Interviewer: A tryptophan stands out at one end of a largely hydrophobic stretch of strands on our target, the phosphatidylglycerol/phosphatidylinositol transfer protein from Aspergillus.

The target sequence is: MKVPYFLTFFAATVSSQNVVLGLPAGQNLAPGSSTVVQIQKPMTLTGSQEVTVVIGLSSCVEYKCYPAADTMGTILYIGPYDPEQHEYSQPPYQNITVTIPQAIPKGNAQLNLAHFSLVATSAWPYLETLNQTVLIV

The starting minibinder, 80 residues long, is: MSEEEIKKEIEEQKKKIREMLEEGDDKIDPKYNMRFFRIAKRLTKLIQKSEGNPEEDLEELLEFHFRWKKKVDEFRKKNQ

How are its variants judged?

Designer: Each is compared with the reference, the best design so far. Nothing here is measured: the structures and all effects on binding are computed predictions.

Interviewer: What happens with Arg76→Tyr, in the binder's third helix?

Designer: It comes out level in the prediction. Arginine and tyrosine both rest against the target's Trp124, and either flat group can plausibly cover an indole ring. The starting design remains the reference.

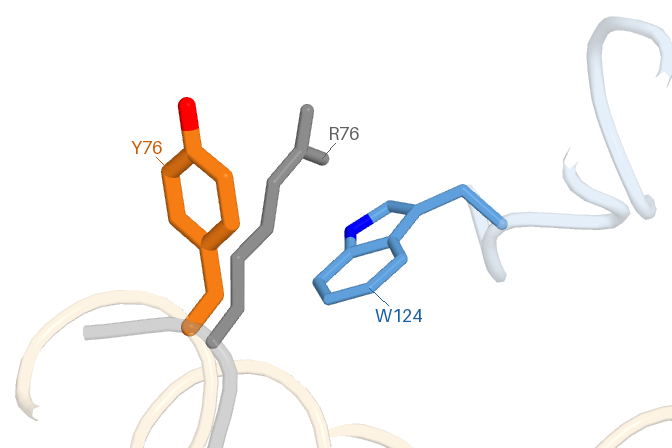
Arg76→Tyr, with the old side chain in gray, the new one in orange and the target's Trp124 in blue. Only one of the repeated predictions is pictured each time, with dashes for its possible hydrogen bonds; the description keeps to bonds found in a majority of the models.

Interviewer: And Leu62→Glu with His65→Arg, on the same helix?

Designer: That pair falls behind. In the reference, Leu62 sits among the target's Val54, Met72 and Ile75, while His65 hydrogen-bonds to its Thr52 and touches its Phe116. The variant has no reliable placement. Burying charges here is probably costly, though neither replacement can be blamed alone.

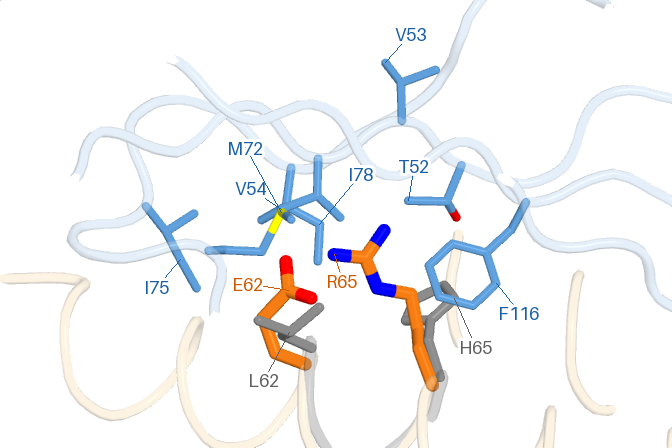
Leu62→Glu and His65→Arg, laid onto the earlier pose near target residues Thr52, Val54, Met72, Ile75 and Phe116.

Interviewer: What about Leu61→Gln?

Designer: The prediction puts it behind. Leucine leans on the target's Ile78, and with glutamine the binding arrangement becomes uncertain. A polar amide may be a poor partner for that hydrocarbon side chain.

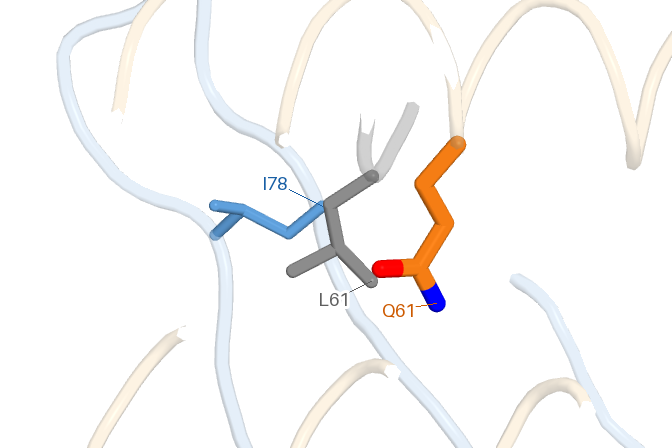
Leu61→Gln beside the target's Ile78.

Interviewer: Further along the helix, how does Val72→Lys fare?

Designer: It comes out behind. Valine fits against the target's Trp124 and Pro125. The variant's contacts are unresolved, but a long, charged chain seems less suited to those rings than a compact, nonpolar one.

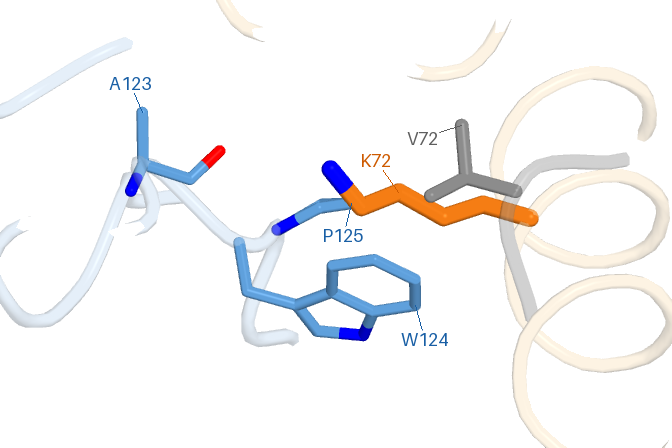
Val72→Lys, laid onto the earlier pose by the target's Ala123, Trp124 and Pro125.

Interviewer: Take His65→Leu together with Trp68→Gln.

Designer: This variant trails the reference and has no dependable docking position. Leucine cannot make histidine's hydrogen bond to the target's Thr52, and glutamine lacks the broad ring that covers the target's Val51, Leu118 and Pro125. Either loss could matter.

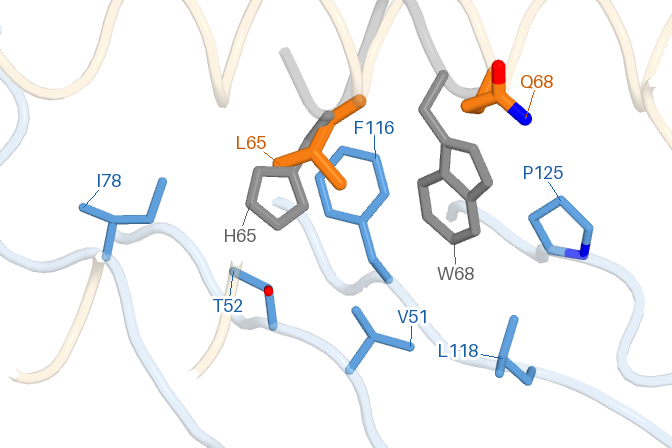
His65→Leu and Trp68→Gln, laid onto the earlier pose near target residues Val51, Thr52, Phe116, Leu118 and Pro125.

Interviewer: What does Asp73→Leu do?

Designer: It lands behind in the prediction. Aspartate only grazes the target's Trp124, yet the leucine variant cannot be placed with confidence. The contacts don't explain this result.

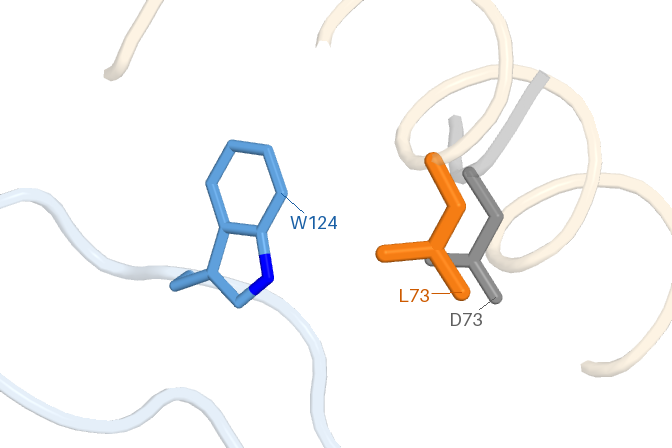
Asp73→Leu near the target's Trp124.

Interviewer: How about Leu61→Phe?

Designer: Behind as well. Leucine's contact with the target's Ile78 gives way to an uncertain arrangement. Since both glutamine and phenylalanine lose ground, shape probably matters here along with hydrophobicity.

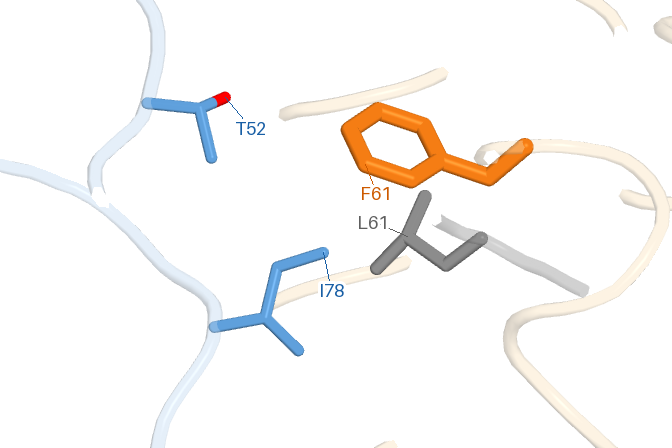
Leu61→Phe, laid onto the earlier pose by the target's Thr52 and Ile78.

Interviewer: And Phe66→Arg, in the middle of that helix?

Designer: The reference stays ahead. Phenylalanine lies against the target's Phe116 and Leu127, a greasy patch that may tolerate charge poorly. No trustworthy placement emerges with arginine.

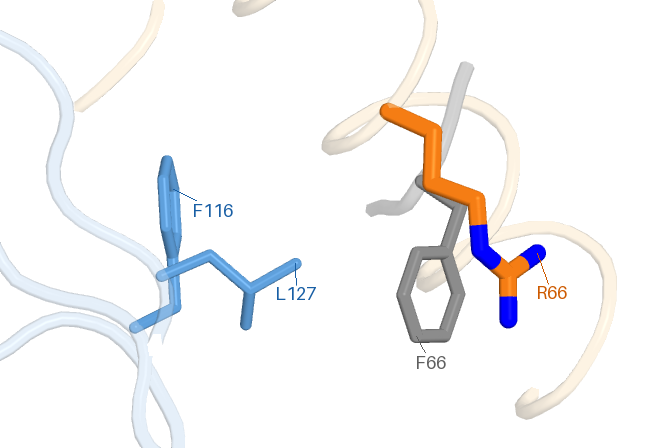
Phe66→Arg with the target's Phe116 and Leu127.

Interviewer: What if the replacement is Phe66→Gln?

Designer: That also comes out behind, with its docking unresolved. Glutamine is neutral, so charge cannot explain both results. The likelier shared cause is losing the ring against the target's Phe116 and Leu127.

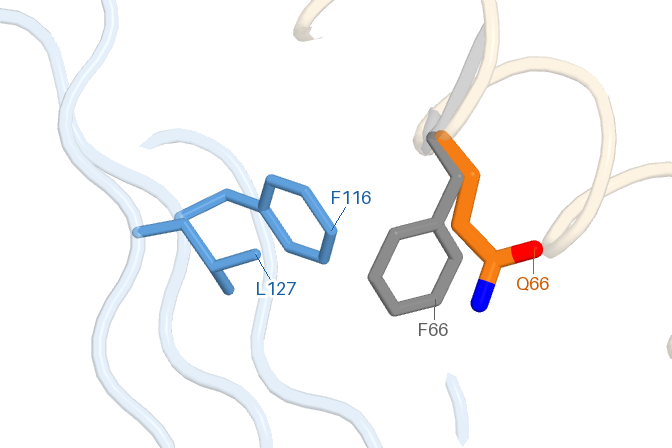
Phe66→Gln, laid onto the earlier pose by the target's Phe116 and Leu127.

Interviewer: How do Leu61→Tyr and Lys69→Leu do together?

Designer: They fall behind in the prediction. In the reference, Leu61 meets the target's Ile78, and Lys69 stretches along its Pro125, Tyr126 and Leu127. The new contacts are uncertain. Tyrosine may share phenylalanine's difficulty at position 61, but the two replacements can't be separated.

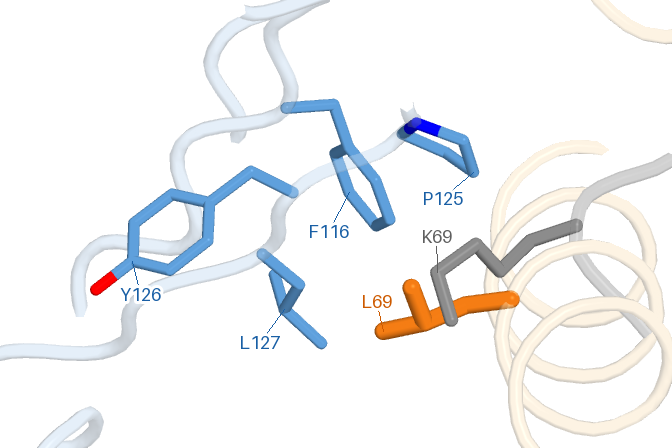
Lys69→Leu near the target's Phe116, Pro125, Tyr126 and Leu127.

Interviewer: And Lys69→Arg alone?

Designer: It comes out behind despite keeping the charge, and has no well-defined placement. Lysine's slim chain may fit along the target's Pro125, Tyr126 and Leu127 in a way that arginine's wider tip cannot.

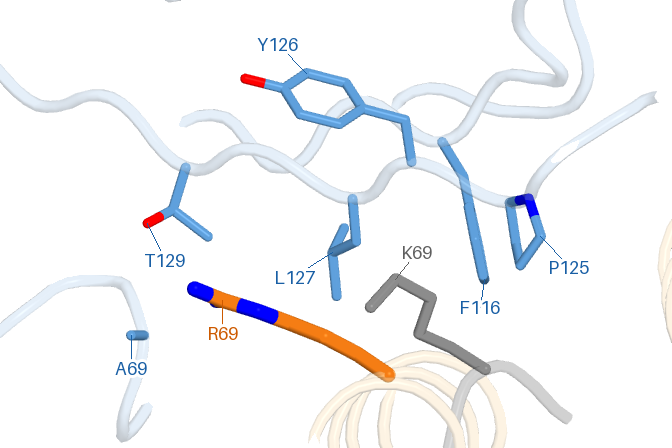
Lys69→Arg among target residues including Pro125, Tyr126 and Leu127.

Interviewer: What about Glu55→Gln, near the start of the third helix?

Designer: It comes out far ahead in the prediction and becomes the reference. Glutamate has no consistent contact, while glutamine brushes the target's Thr74 and Ile75. The binder's Glu59 now reaches that Ile75 too, and its Phe37 meets the target's Gln49. Removing a negative charge may let this end of the helix settle closer, since such light contact hardly explains so large a gain.

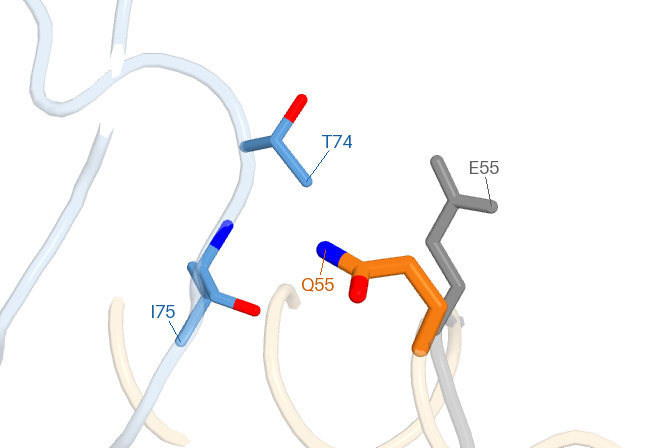
Glu55→Gln beside the target's Thr74 and Ile75.

Interviewer: In the binder's second helix, what comes of Thr44→Ala with Lys49→Glu?

Designer: The pair moves ahead, and both are carried forward. Threonine skims the target's Ile78, Gly79 and Pro80, and alanine just the first two. Position 49 has no stable contact either way.

Elsewhere, the binder's Phe37 leaves the target's Gln49 for its Leu118 and Pro125, which the binder's Trp68 gives up, and the binder's Asn33 also reaches that proline. The helix may be seating differently, but neither replacement earns the credit alone.

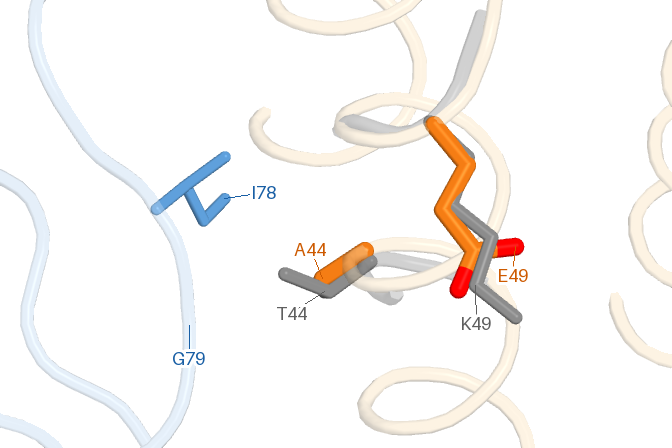
Thr44→Ala and Lys49→Glu, with the old binder laid onto the new pose by the target's Ile78 and Gly79.

Interviewer: And Phe37→Ala, on that same helix?

Designer: Ahead in the prediction, making it the new reference. Phenylalanine touches the target's Val51, Leu118 and Pro125, whereas alanine keeps only Val51. However, the binder's Lys41 gains contact with that valine and a hydrogen bond to the backbone of the target's Glu50. The binder's Asn33 shifts from the target's Pro125 to Leu118, while its Gln55 loses packing and a backbone hydrogen bond at the target's Ile75. Less bulk plausibly lets the second helix lie closer.

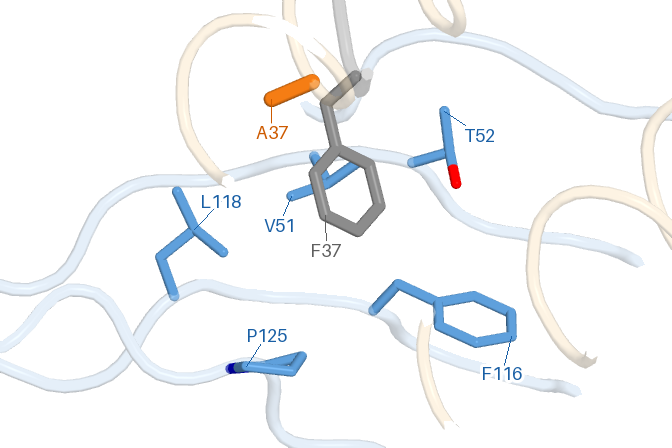
Phe37→Ala with the target's Val51, Thr52, Phe116, Leu118 and Pro125.

Interviewer: Back on the third helix, how does Leu58→Tyr compare?

Designer: About even, so leucine stays. Tyrosine keeps the contacts with the target's Ile75 and Ile78 and adds Tyr77. The binder's Gln55 regains its hold on that Ile75, but its Leu62 loses the target's Val54. These changes may offset each other.

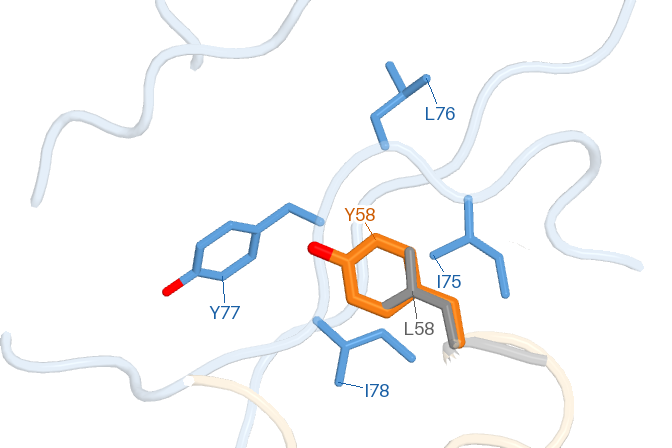
Leu58→Tyr alongside the target's Ile75, Leu76, Tyr77 and Ile78.

Interviewer: And Leu58→Phe?

Designer: The prediction is essentially unchanged, and the reference stands. Like leucine, the ring covers the target's Ile75 and Ile78. The binder's Gln55 recovers its backbone hydrogen bond, while its Met34 loses the target's Gln49. Position 58 appears to have room for a ring without profiting from one.

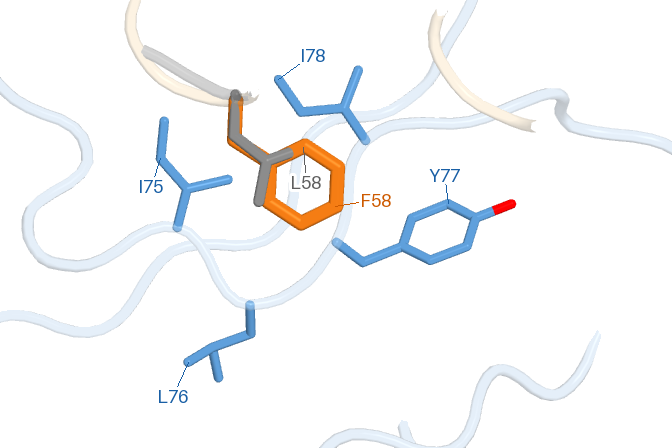
Leu58→Phe alongside the target's Ile75, Leu76, Tyr77 and Ile78.

Interviewer: What does Lys41→Asn do in the second helix?

Designer: It comes out level and isn't kept. Asparagine still touches the target's Pro80 but loses lysine's contact with Val51 and its hydrogen bond to the Glu50 backbone. Binder residues Ala44, Lys45 and Gln48 lose contacts too, while Pro30 and His65 gain packing on the target's Ala123 and Thr52, respectively. Lysine's hydrogen bond therefore looks dispensable.

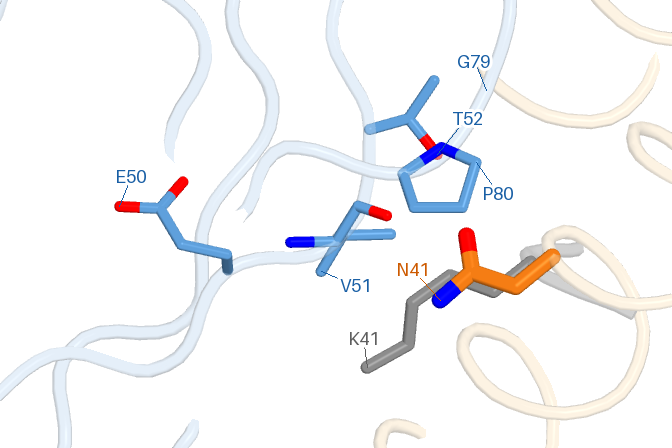
Lys41→Asn near the target's Glu50, Val51, Thr52, Gly79 and Pro80.

Interviewer: Which design is best overall?

Designer: The one carrying Phe37→Ala, Thr44→Ala, Lys49→Glu and Glu55→Gln. It comes out far ahead of the start in the prediction, with a confidently modelled interface.

Its sequence is: MSEEEIKKEIEEQKKKIREMLEEGDDKIDPKYNMRFARIAKRLAKLIQESEGNPQEDLEELLEFHFRWKKKVDEFRKKNQ

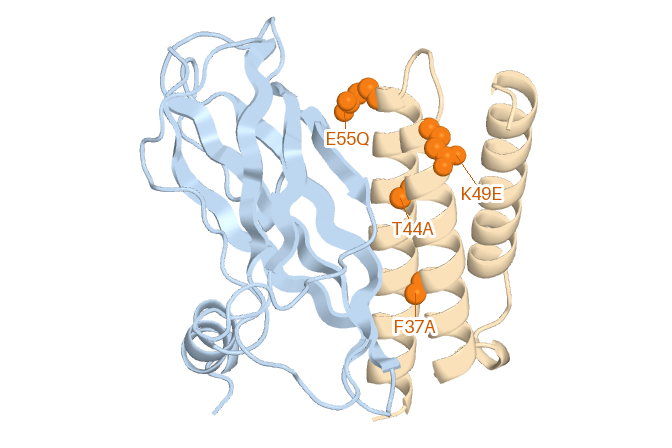
The whole final complex, with the target in pale blue, the binder in pale orange and side chains that differ from the start as orange spheres.

Interviewer: So what does this target want from a binder?

Designer: The predictions favor a mostly hydrophobic third helix laid across the target's strands. That means leucine at 61 against the target's Ile78, phenylalanine at 66 against its Phe116, valine at 72 against its Trp124 and Pro125, and lysine at 69 along its Pro125 to Leu127. The binder's nonpolar Leu62, hydrogen-bonding His65 and aromatic Trp68 also look worth keeping, though their evidence comes from paired replacements. Position 58 accepts leucine or an aromatic ring, and 76 accepts arginine or tyrosine.

Around that core, they favor neutral glutamine over glutamate at 55, a small side chain at 37, and alanine at 44 together with glutamate at 49. They disfavor polar replacements at 61, 66 and 72, rings at 61, arginine at 69 and leucine at 73.